Engineer: The target is NrdH-redoxin from Clostridium.

Target sequence: MVKVYSTPTCPWCVKAKSYLKSQNIEFEDLNVQEDLKAREEMLNLSKQSGVPVINVDGNIVVGFDKPAIDNLLLNK

Starting minibinder: LKKWIVLIEMQRDPENAQRFEFKTLKEAKTFAKNFTADELAQYPKEDVELERHDEINPEDPRAPKFVDFIDFKDGDIMAIAVFQEEDNN

In silico complex, binder last:
């Protein structure tokens, strides 16, 4: 299960989501500006408040780190 | 007063982001598209890839209205984003 913690104002969140869509990866989009529970999850998982944060089956990627995302997706 | 911002940022060098201000969305989008075109012209077509997002999420006024991403052969990414900012100064 892939979760993306994002805000609407973040260009790199747009890039992360469009990349996952281009790879046909299903994901849950969590808006941490509006969803306080999602924001707490993001803070606990990543230990910082910046977006995007991408959780790939429990593996946390901070920011749009394409090499890290590719490595995690290939190990599934 | 509200203004339209074009923010140009390299993923690997965010500290050197460039910011331009405009009165209208049309002016900002025209500038952004011209900037993208000028940037793409500096490289062989096989060395760059354009990803264009126009009219992003019209239901959320805080979302960028336009974003170009230029993916470079070396893995760096340039974002050229247009969004509206309130200016109370």
């Amino acid at each position: 299960m892939v979760k993306v913690y994002s805000t609407p104002t973040c260009p790199w969140c747009v890039k992360a989501k469009s990349y996952l869509k281009s790879q046909n990866i299903e994901f849950e989009d969590l808006n941490v500006q509006e969803d306080l529970k999602a924001r707490e999850e993001m803070l606990n998982l990543s230990k910082q408040s910046g977006v995007p944060v991408i959780n790939v089956d429990g593996n946390i990627v901070v920011g749009f780190d394409k090499p890290a995302i590719d490595n995690l997706l290939l190990n599934k | 007063l509200k203004k339209w911002i074009v923010l140009i940022e390299m993923q690997r060098d965010p500290e050197n982001a460039q910011r331009f201000e405009f009165k209208t969305l049309k002016e900002a989008k025209t500038f952004a598209k011209n900037f993208t075109a000028d940037e793409l012209a500096q490289y062989p077509k096989e060395d760059v890839e354009l990803e264009r997002h126009d009219e992003i999420n019209p239901e959320d006024p805080r979302a960028p209205k336009f974003v170009d991403f230029i993916d470079f052969k070396d893995g760096d990414i340039m974002a050229i984003a247009v969004f509206q900012e309130e200016d109370n100064n």

Analyst: All structures and binding outcomes here are predictions, with no measurements behind them.

Engineer: Classify the first trial, D60G with R62M, as affinity-enhancing, affinity-reducing or neutral.

Analyst: Neutral, by prediction, so the starting design remains the incumbent. In a binder loop, Asp60 rests against target Pro8 and Arg62 forms a salt bridge with target Glu34. Neither replacement keeps a lasting contact, which suggests both interactions are dispensable.

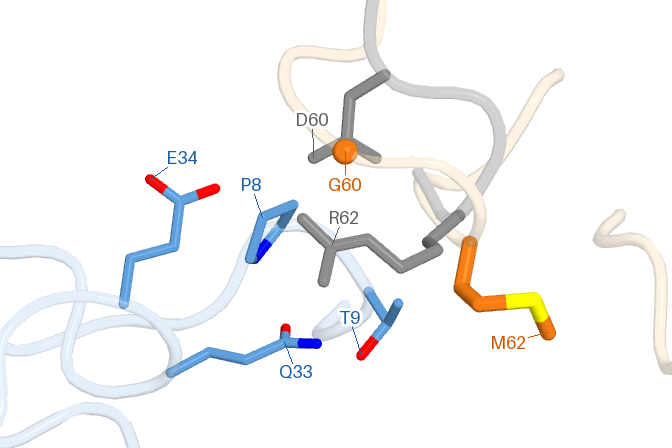
R62M and D60G near target Pro8, Thr9 and Glu34, with old side chains gray, new ones orange and target residues blue. Only one of the repeated predictions is pictured each time, with dashes for its possible hydrogen bonds; some don't hold up in repeat predictions, and the text doesn't count them.

Engineer: Does the L7F, P64L variant gain or lose affinity?

Analyst: It gains a great deal of predicted affinity and becomes the incumbent. In the binder loop, Pro64 touches only target Thr9; Leu64 also reaches target Pro11 and makes a backbone hydrogen bond with target Pro8. Unlike proline, leucine has a backbone NH to donate, a plausible reason for the gain. Binder Val67 also meets target Val14 now. Binder Phe7, on the first strand, makes no stable target contact but may contribute indirectly.

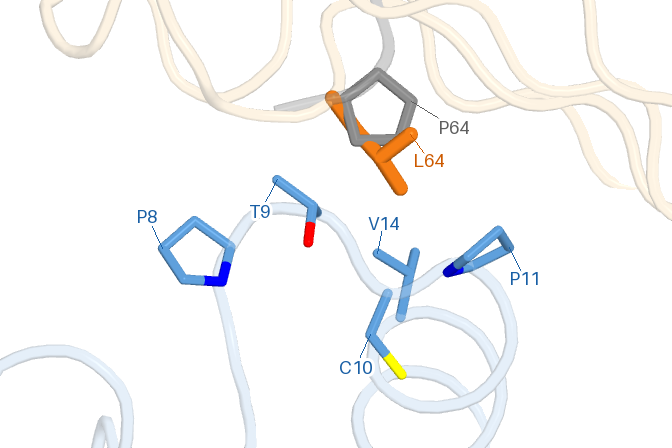
P64L beside target Pro8, Thr9 and Pro11.

Engineer: Does H53Y with L64F retain, exceed or fall short of the incumbent's binding?

Analyst: It falls far short in the model. On the binder's third strand, Tyr53 keeps histidine's contact with target Val14 and adds a hydrogen bond to target Ser18. Binder Phe64 touches more of the target but loses the backbone bond, while binder Ala63 and Val67 lose their contacts. The bulky ring may unseat the loop, though either swap could be responsible.

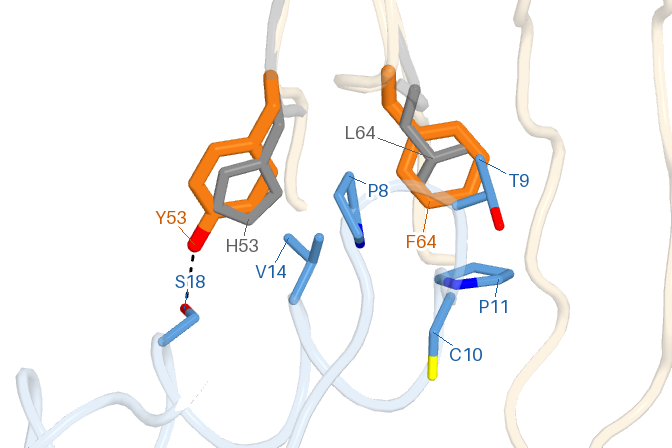
L64F and H53Y with target Pro8, Pro11, Val14 and Ser18.

Engineer: Would D60E, R62Y and F69L hurt the binder's grip?

Analyst: No, predicted binding holds steady, and the incumbent stays. Binder Phe69, on the fourth strand, covers target Pro11, Trp12, Val14 and Lys15; leucine reaches only Lys15. New contacts from binder Glu60 to target Pro8 and binder Leu64 to target Cys10 may compensate. Binder position 62 just grazes target Thr9 either way.

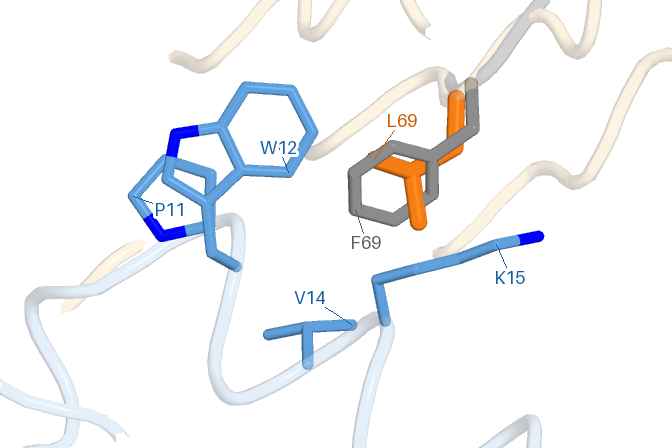
F69L facing target Pro11, Trp12, Val14 and Lys15.

Engineer: Say whether E9K, L64N and I77G raise binding.

Analyst: They don't; predicted binding drops sharply. No reliable complex emerges, so only the old contacts offer clues. Binder Glu9, on the first strand, hydrogen-bonds to target Trp12, and binder Ile77, on the fifth, lies against target Trp12, Lys15 and Phe64. Lysine cannot accept that bond, glycine has no side chain to pack, and asparagine makes the binder's Leu64 site polar. Any of these could matter.

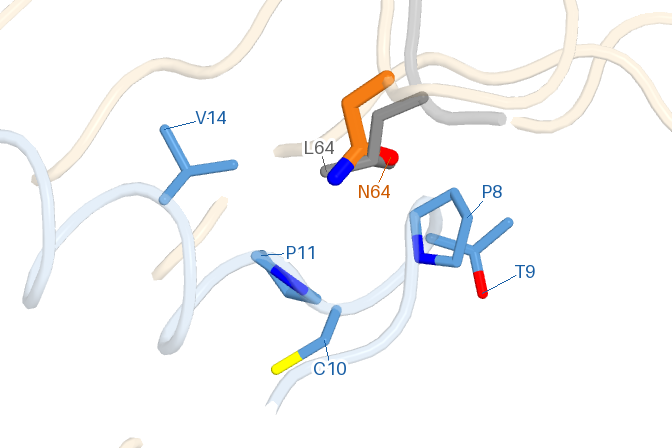
L64N with target Pro8, Thr9 and Pro11.

Engineer: Suppose R62Q and I77V go in. What happens to binding?

Analyst: Predicted binding stays put, as does the incumbent. Binder Gln62 skims target Thr9 as arginine does. The shorter binder Val77 keeps target Trp12 but lets go of Lys15 and Phe64, so a smaller nonpolar side chain seems adequate.

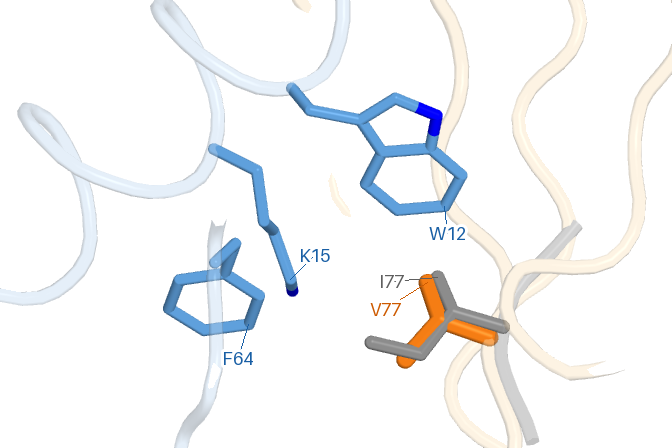
I77V near target Trp12, Lys15 and Phe64.

Engineer: How would you classify Q11A, E51Q and I77V together?

Analyst: As affinity-reducing, by prediction. Binder Ala11, in a loop, still touches target Trp12 but loses glutamine's hydrogen bond to the backbone of target Phe64. On the binder's third strand, Gln51 trades a salt bridge with target Lys15 for a hydrogen bond. Since I77V is tolerated in the previous trial, these polar losses are the likelier causes.

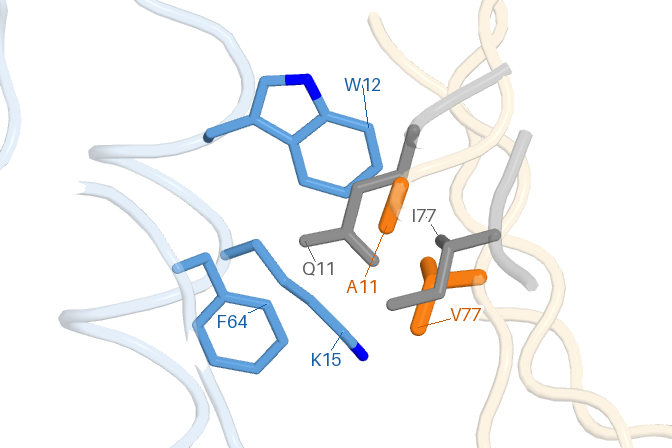
I77V and Q11A with target Trp12, Lys15 and Phe64.

Engineer: Tell me whether the E51W, L64V, A81V variant gains or loses affinity.

Analyst: Neither; computed affinity is about unchanged, and the incumbent stands. Binder Trp51 gives up glutamate's polar bonds but lies along target Ser18, Tyr19 and Ser22, perhaps an even trade. Binder Val64 preserves the backbone bond to target Pro8, and binder Val81, on the fifth strand, touches target Pro11 as alanine does.

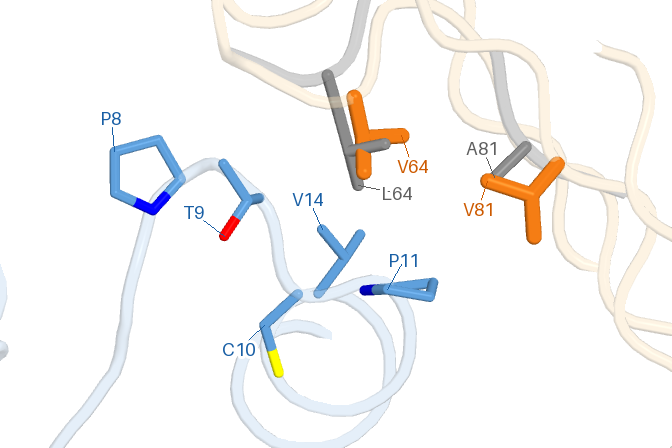
L64V and A81V near target Pro8, Thr9 and Pro11.

Engineer: Do H53E, F69W and D71S retain, exceed or fall short of the incumbent's binding?

Analyst: They are predicted to fall far short. Binder Glu53 leaves target Val14, binder Trp69 loses target Pro11, and binder Ser71, on the fourth strand, drops aspartate's salt bridge with target Lys15. Losing nonpolar contact and charge pairing together probably outweighs the packing gained elsewhere.

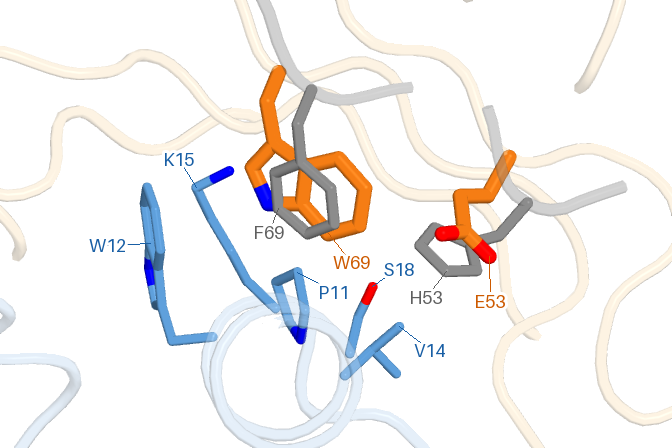
F69W and H53E with target Pro11, Trp12, Val14 and Ser18.

Engineer: Would V67L with D71N hurt the grip?

Analyst: Yes, it weakens modelled binding. Binder Leu67, on the fourth strand, adds target Pro11 to its Val14 contact, but binder Ala63 comes off target Pro8. Binder Asn71 offers target Lys15 only an uncharged hydrogen bond. Crowding or the missing charge could explain it.

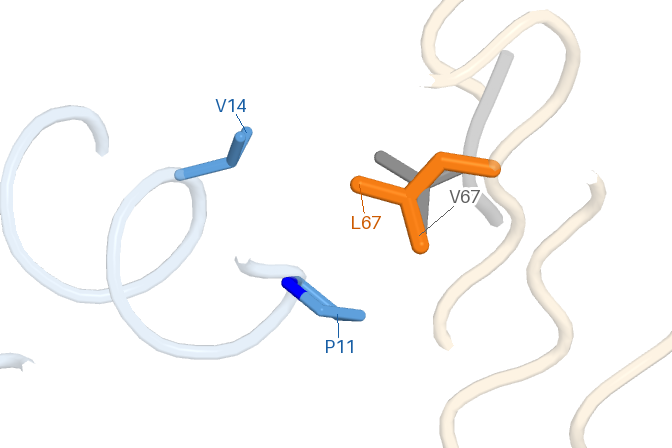
V67L beside target Pro11 and Val14.

Engineer: Does E51K with F69L raise binding?

Analyst: It doesn't; it lowers predicted binding greatly, leaving no trustworthy bound arrangement. Earlier trials tolerate both F69L and an uncharged binder position 51, alongside other swaps. That casts suspicion on placing a positive charge near target Lys15, possibly compounded by leucine's reduced packing.

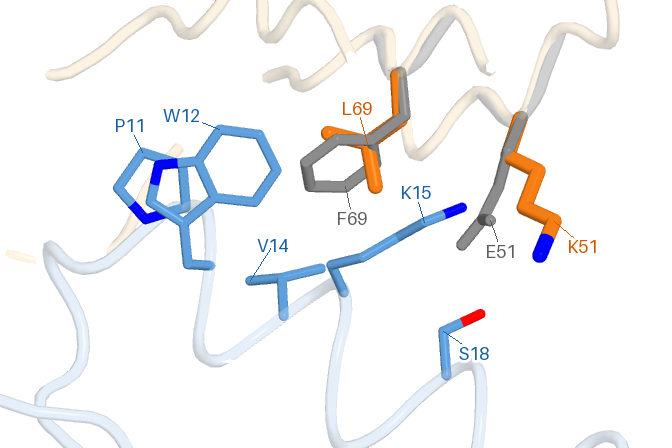
F69L and E51K laid onto the incumbent's pose, with target Trp12, Lys15 and Ser18.

Engineer: What happens to binding with Q11N, F69Y and I77T?

Analyst: Predicted binding decreases steeply, and the binder's placement is too uncertain to read new contacts. All three original binder residues touch target Trp12. Asparagine shortens a hydrogen-bonding side chain, while tyrosine and threonine bring hydroxyls to a largely nonpolar patch, so each is a possible cause.

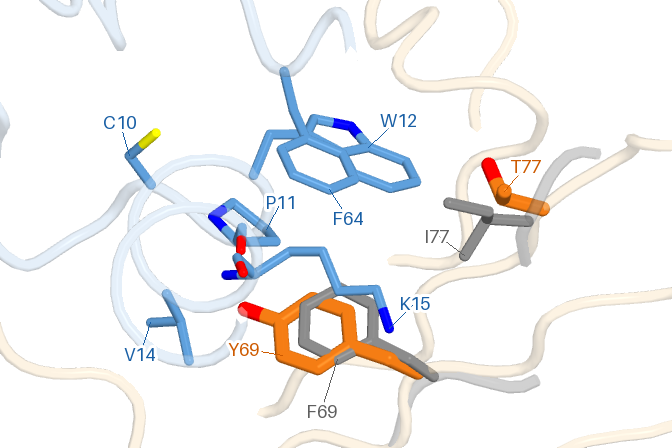
F69Y and I77T laid onto the incumbent's pose, with target Pro11, Trp12, Lys15 and Phe64.

Engineer: Is E9F with H53N affinity-enhancing, affinity-reducing or neutral?

Analyst: Affinity-reducing, in the model. Binder Phe9 touches target Pro11 and Trp12 but cannot make glutamate's hydrogen bond, and binder Ala81 loses target Pro11. Binder Asn53 still meets target Val14. The lost bond is a reasonable suspect, though the trial doesn't isolate it.

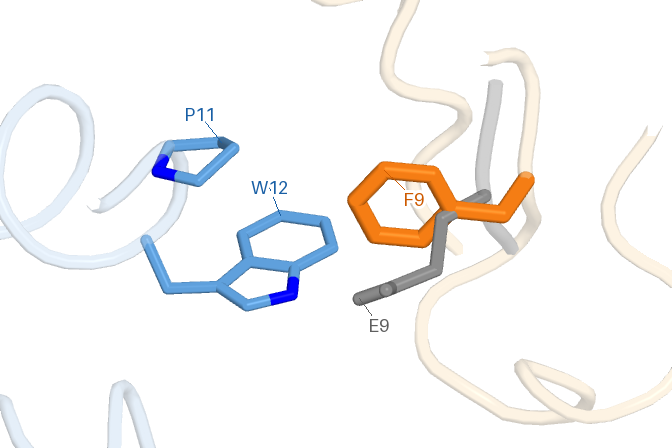
E9F beside target Pro11 and Trp12.

Engineer: Does the L1S, T36S, E59D variant gain or lose affinity?

Analyst: It gains predicted affinity, and all three swaps join the incumbent. Binder positions 1 and 59 lie in loops and 36 in the first helix. None consistently touches the target before or after, so the contacts don't explain the gain.

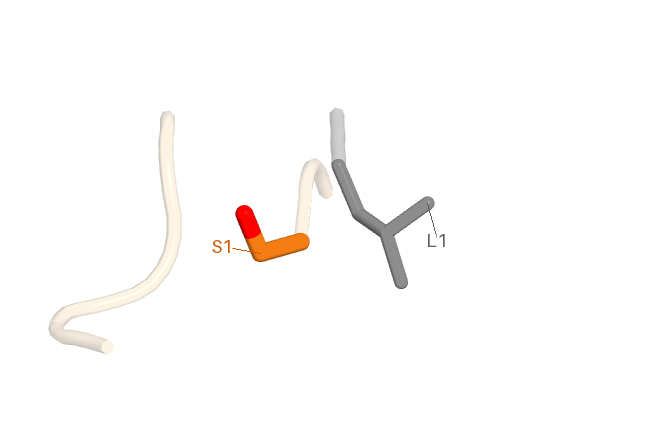
L1S, with no target residue close enough to draw.

Engineer: Do N16G, K33E and I77T retain, exceed or fall short of that binding?

Analyst: They fall short, by prediction. Binder positions 16, in a loop, and 33, in the first helix, stay off the target. Binder Thr77 keeps target Trp12 but loses Lys15 and Phe64. Similarly sized valine tolerates the same losses, so threonine's polarity may be the trouble, unless the other swaps act indirectly.

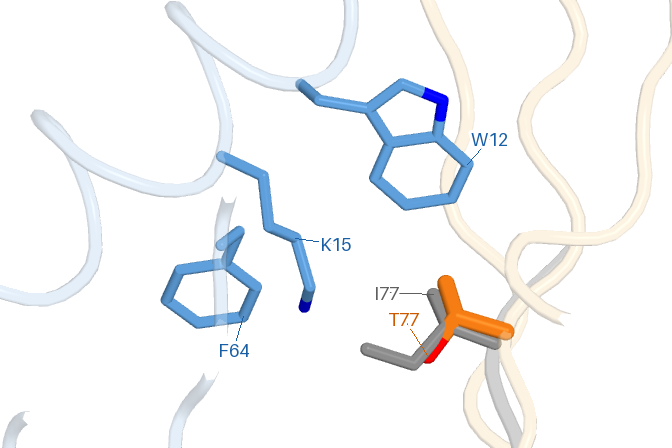
I77T with target Trp12, Lys15 and Phe64.

Engineer: Would H53F, E55R and I77T hurt the grip?

Analyst: Yes, binding is expected to weaken. Binder Phe53 touches target Val14 and now Ser18, but binder Val67 loses Val14. Binder loop position 55 stays out of contact, and Thr77 again reaches only target Trp12. The repeat adds to the case against I77T without proving it.

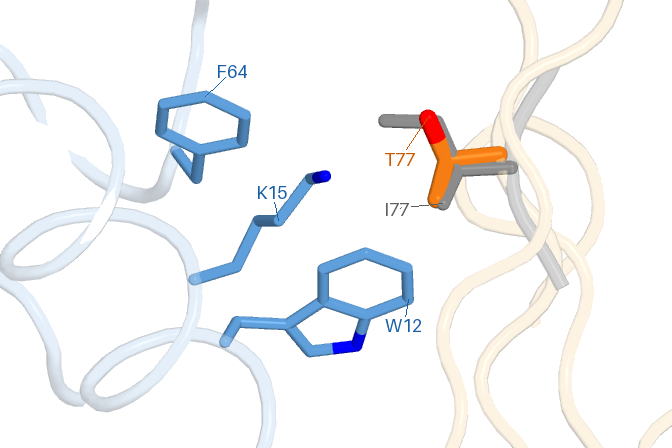
I77T near target Trp12, Lys15 and Phe64.

Engineer: Say whether K2M with A79F raises binding.

Analyst: It does in the prediction, making this the incumbent. On the binder's fifth strand, Ala79 touches only target Trp12; Phe79 spans both Trp12 and Pro11, while binder Ala81 gives up its Pro11 contact. An aromatic ring suits those two cyclic side chains and is the likelier contributor, since binder position 2, on the first strand, stays off the target.

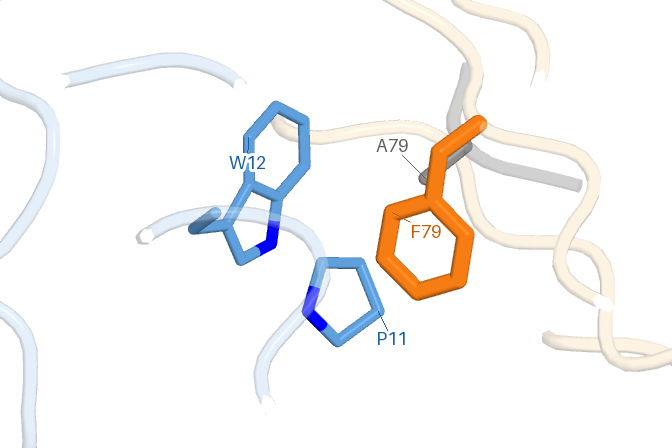
A79F beside target Pro11 and Trp12.

Engineer: If D60F and A63M go in, what happens to binding?

Analyst: Predicted binding decreases. Binder Phe60 loses aspartate's faint touch on target Pro8, while binder Met63 contacts that proline as alanine does. Binder Leu64 loses its backbone bond, and binder Val67 leaves target Val14, suggesting that the added bulk shifts the loop.

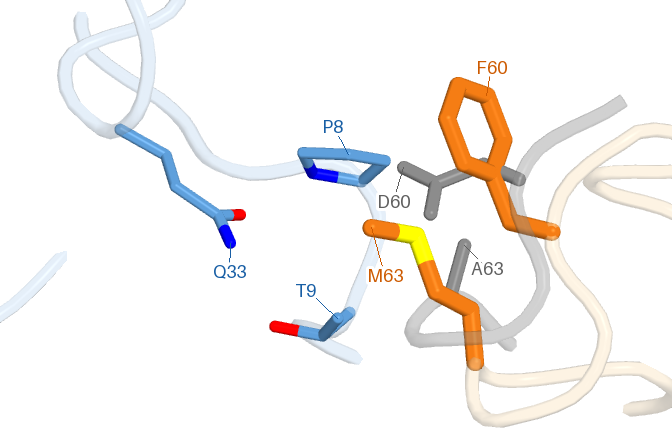
A63M and D60F near target Pro8, Thr9 and Gln33.

Engineer: Which design is best overall?

Analyst: The one carrying L1S, K2M, L7F, T36S, E59D, P64L and A79F. It is predicted to bind far better than the start, with a confidently modelled interface.

Final sequence: SMKWIVFIEMQRDPENAQRFEFKTLKEAKTFAKNFSADELAQYPKEDVELERHDEINPDDPRALKFVDFIDFKDGDIMFIAVFQEEDNN

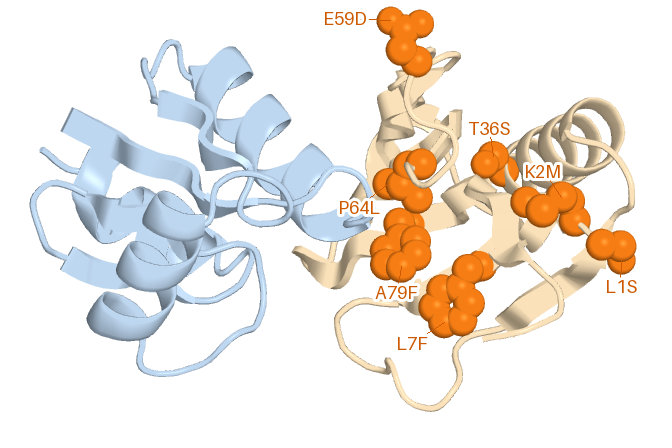
The final complex, with the target pale blue, the binder pale orange and side chains that differ from the start as orange spheres.

Engineer: What does this target want from a binder?

Analyst: The predictions favor nonpolar cover over target Pro11, Trp12 and Val14. The binder supplies it with phenylalanine at 69 and 79, valine at 67, and isoleucine or valine at 77, with His53 also against target Val14. At binder position 64, they favor leucine or valine, with the backbone bonded to target Pro8.

Around that patch they favor polar partners: binder Glu9 for target Trp12, binder Gln11 for the backbone of target Phe64, and binder Glu51 and Asp71 for target Lys15, though tryptophan appears tolerable at 51. In the final model, binder Asn57 also hydrogen-bonds to the backbone of target Pro8.

On the binder, they disfavor lysine at 9 or 51, loss of the charge at 71, threonine or glycine at 77, and bulky loop swaps that cost the backbone bond at 64. Because every trial combines swaps, these preferences for single positions remain inferences.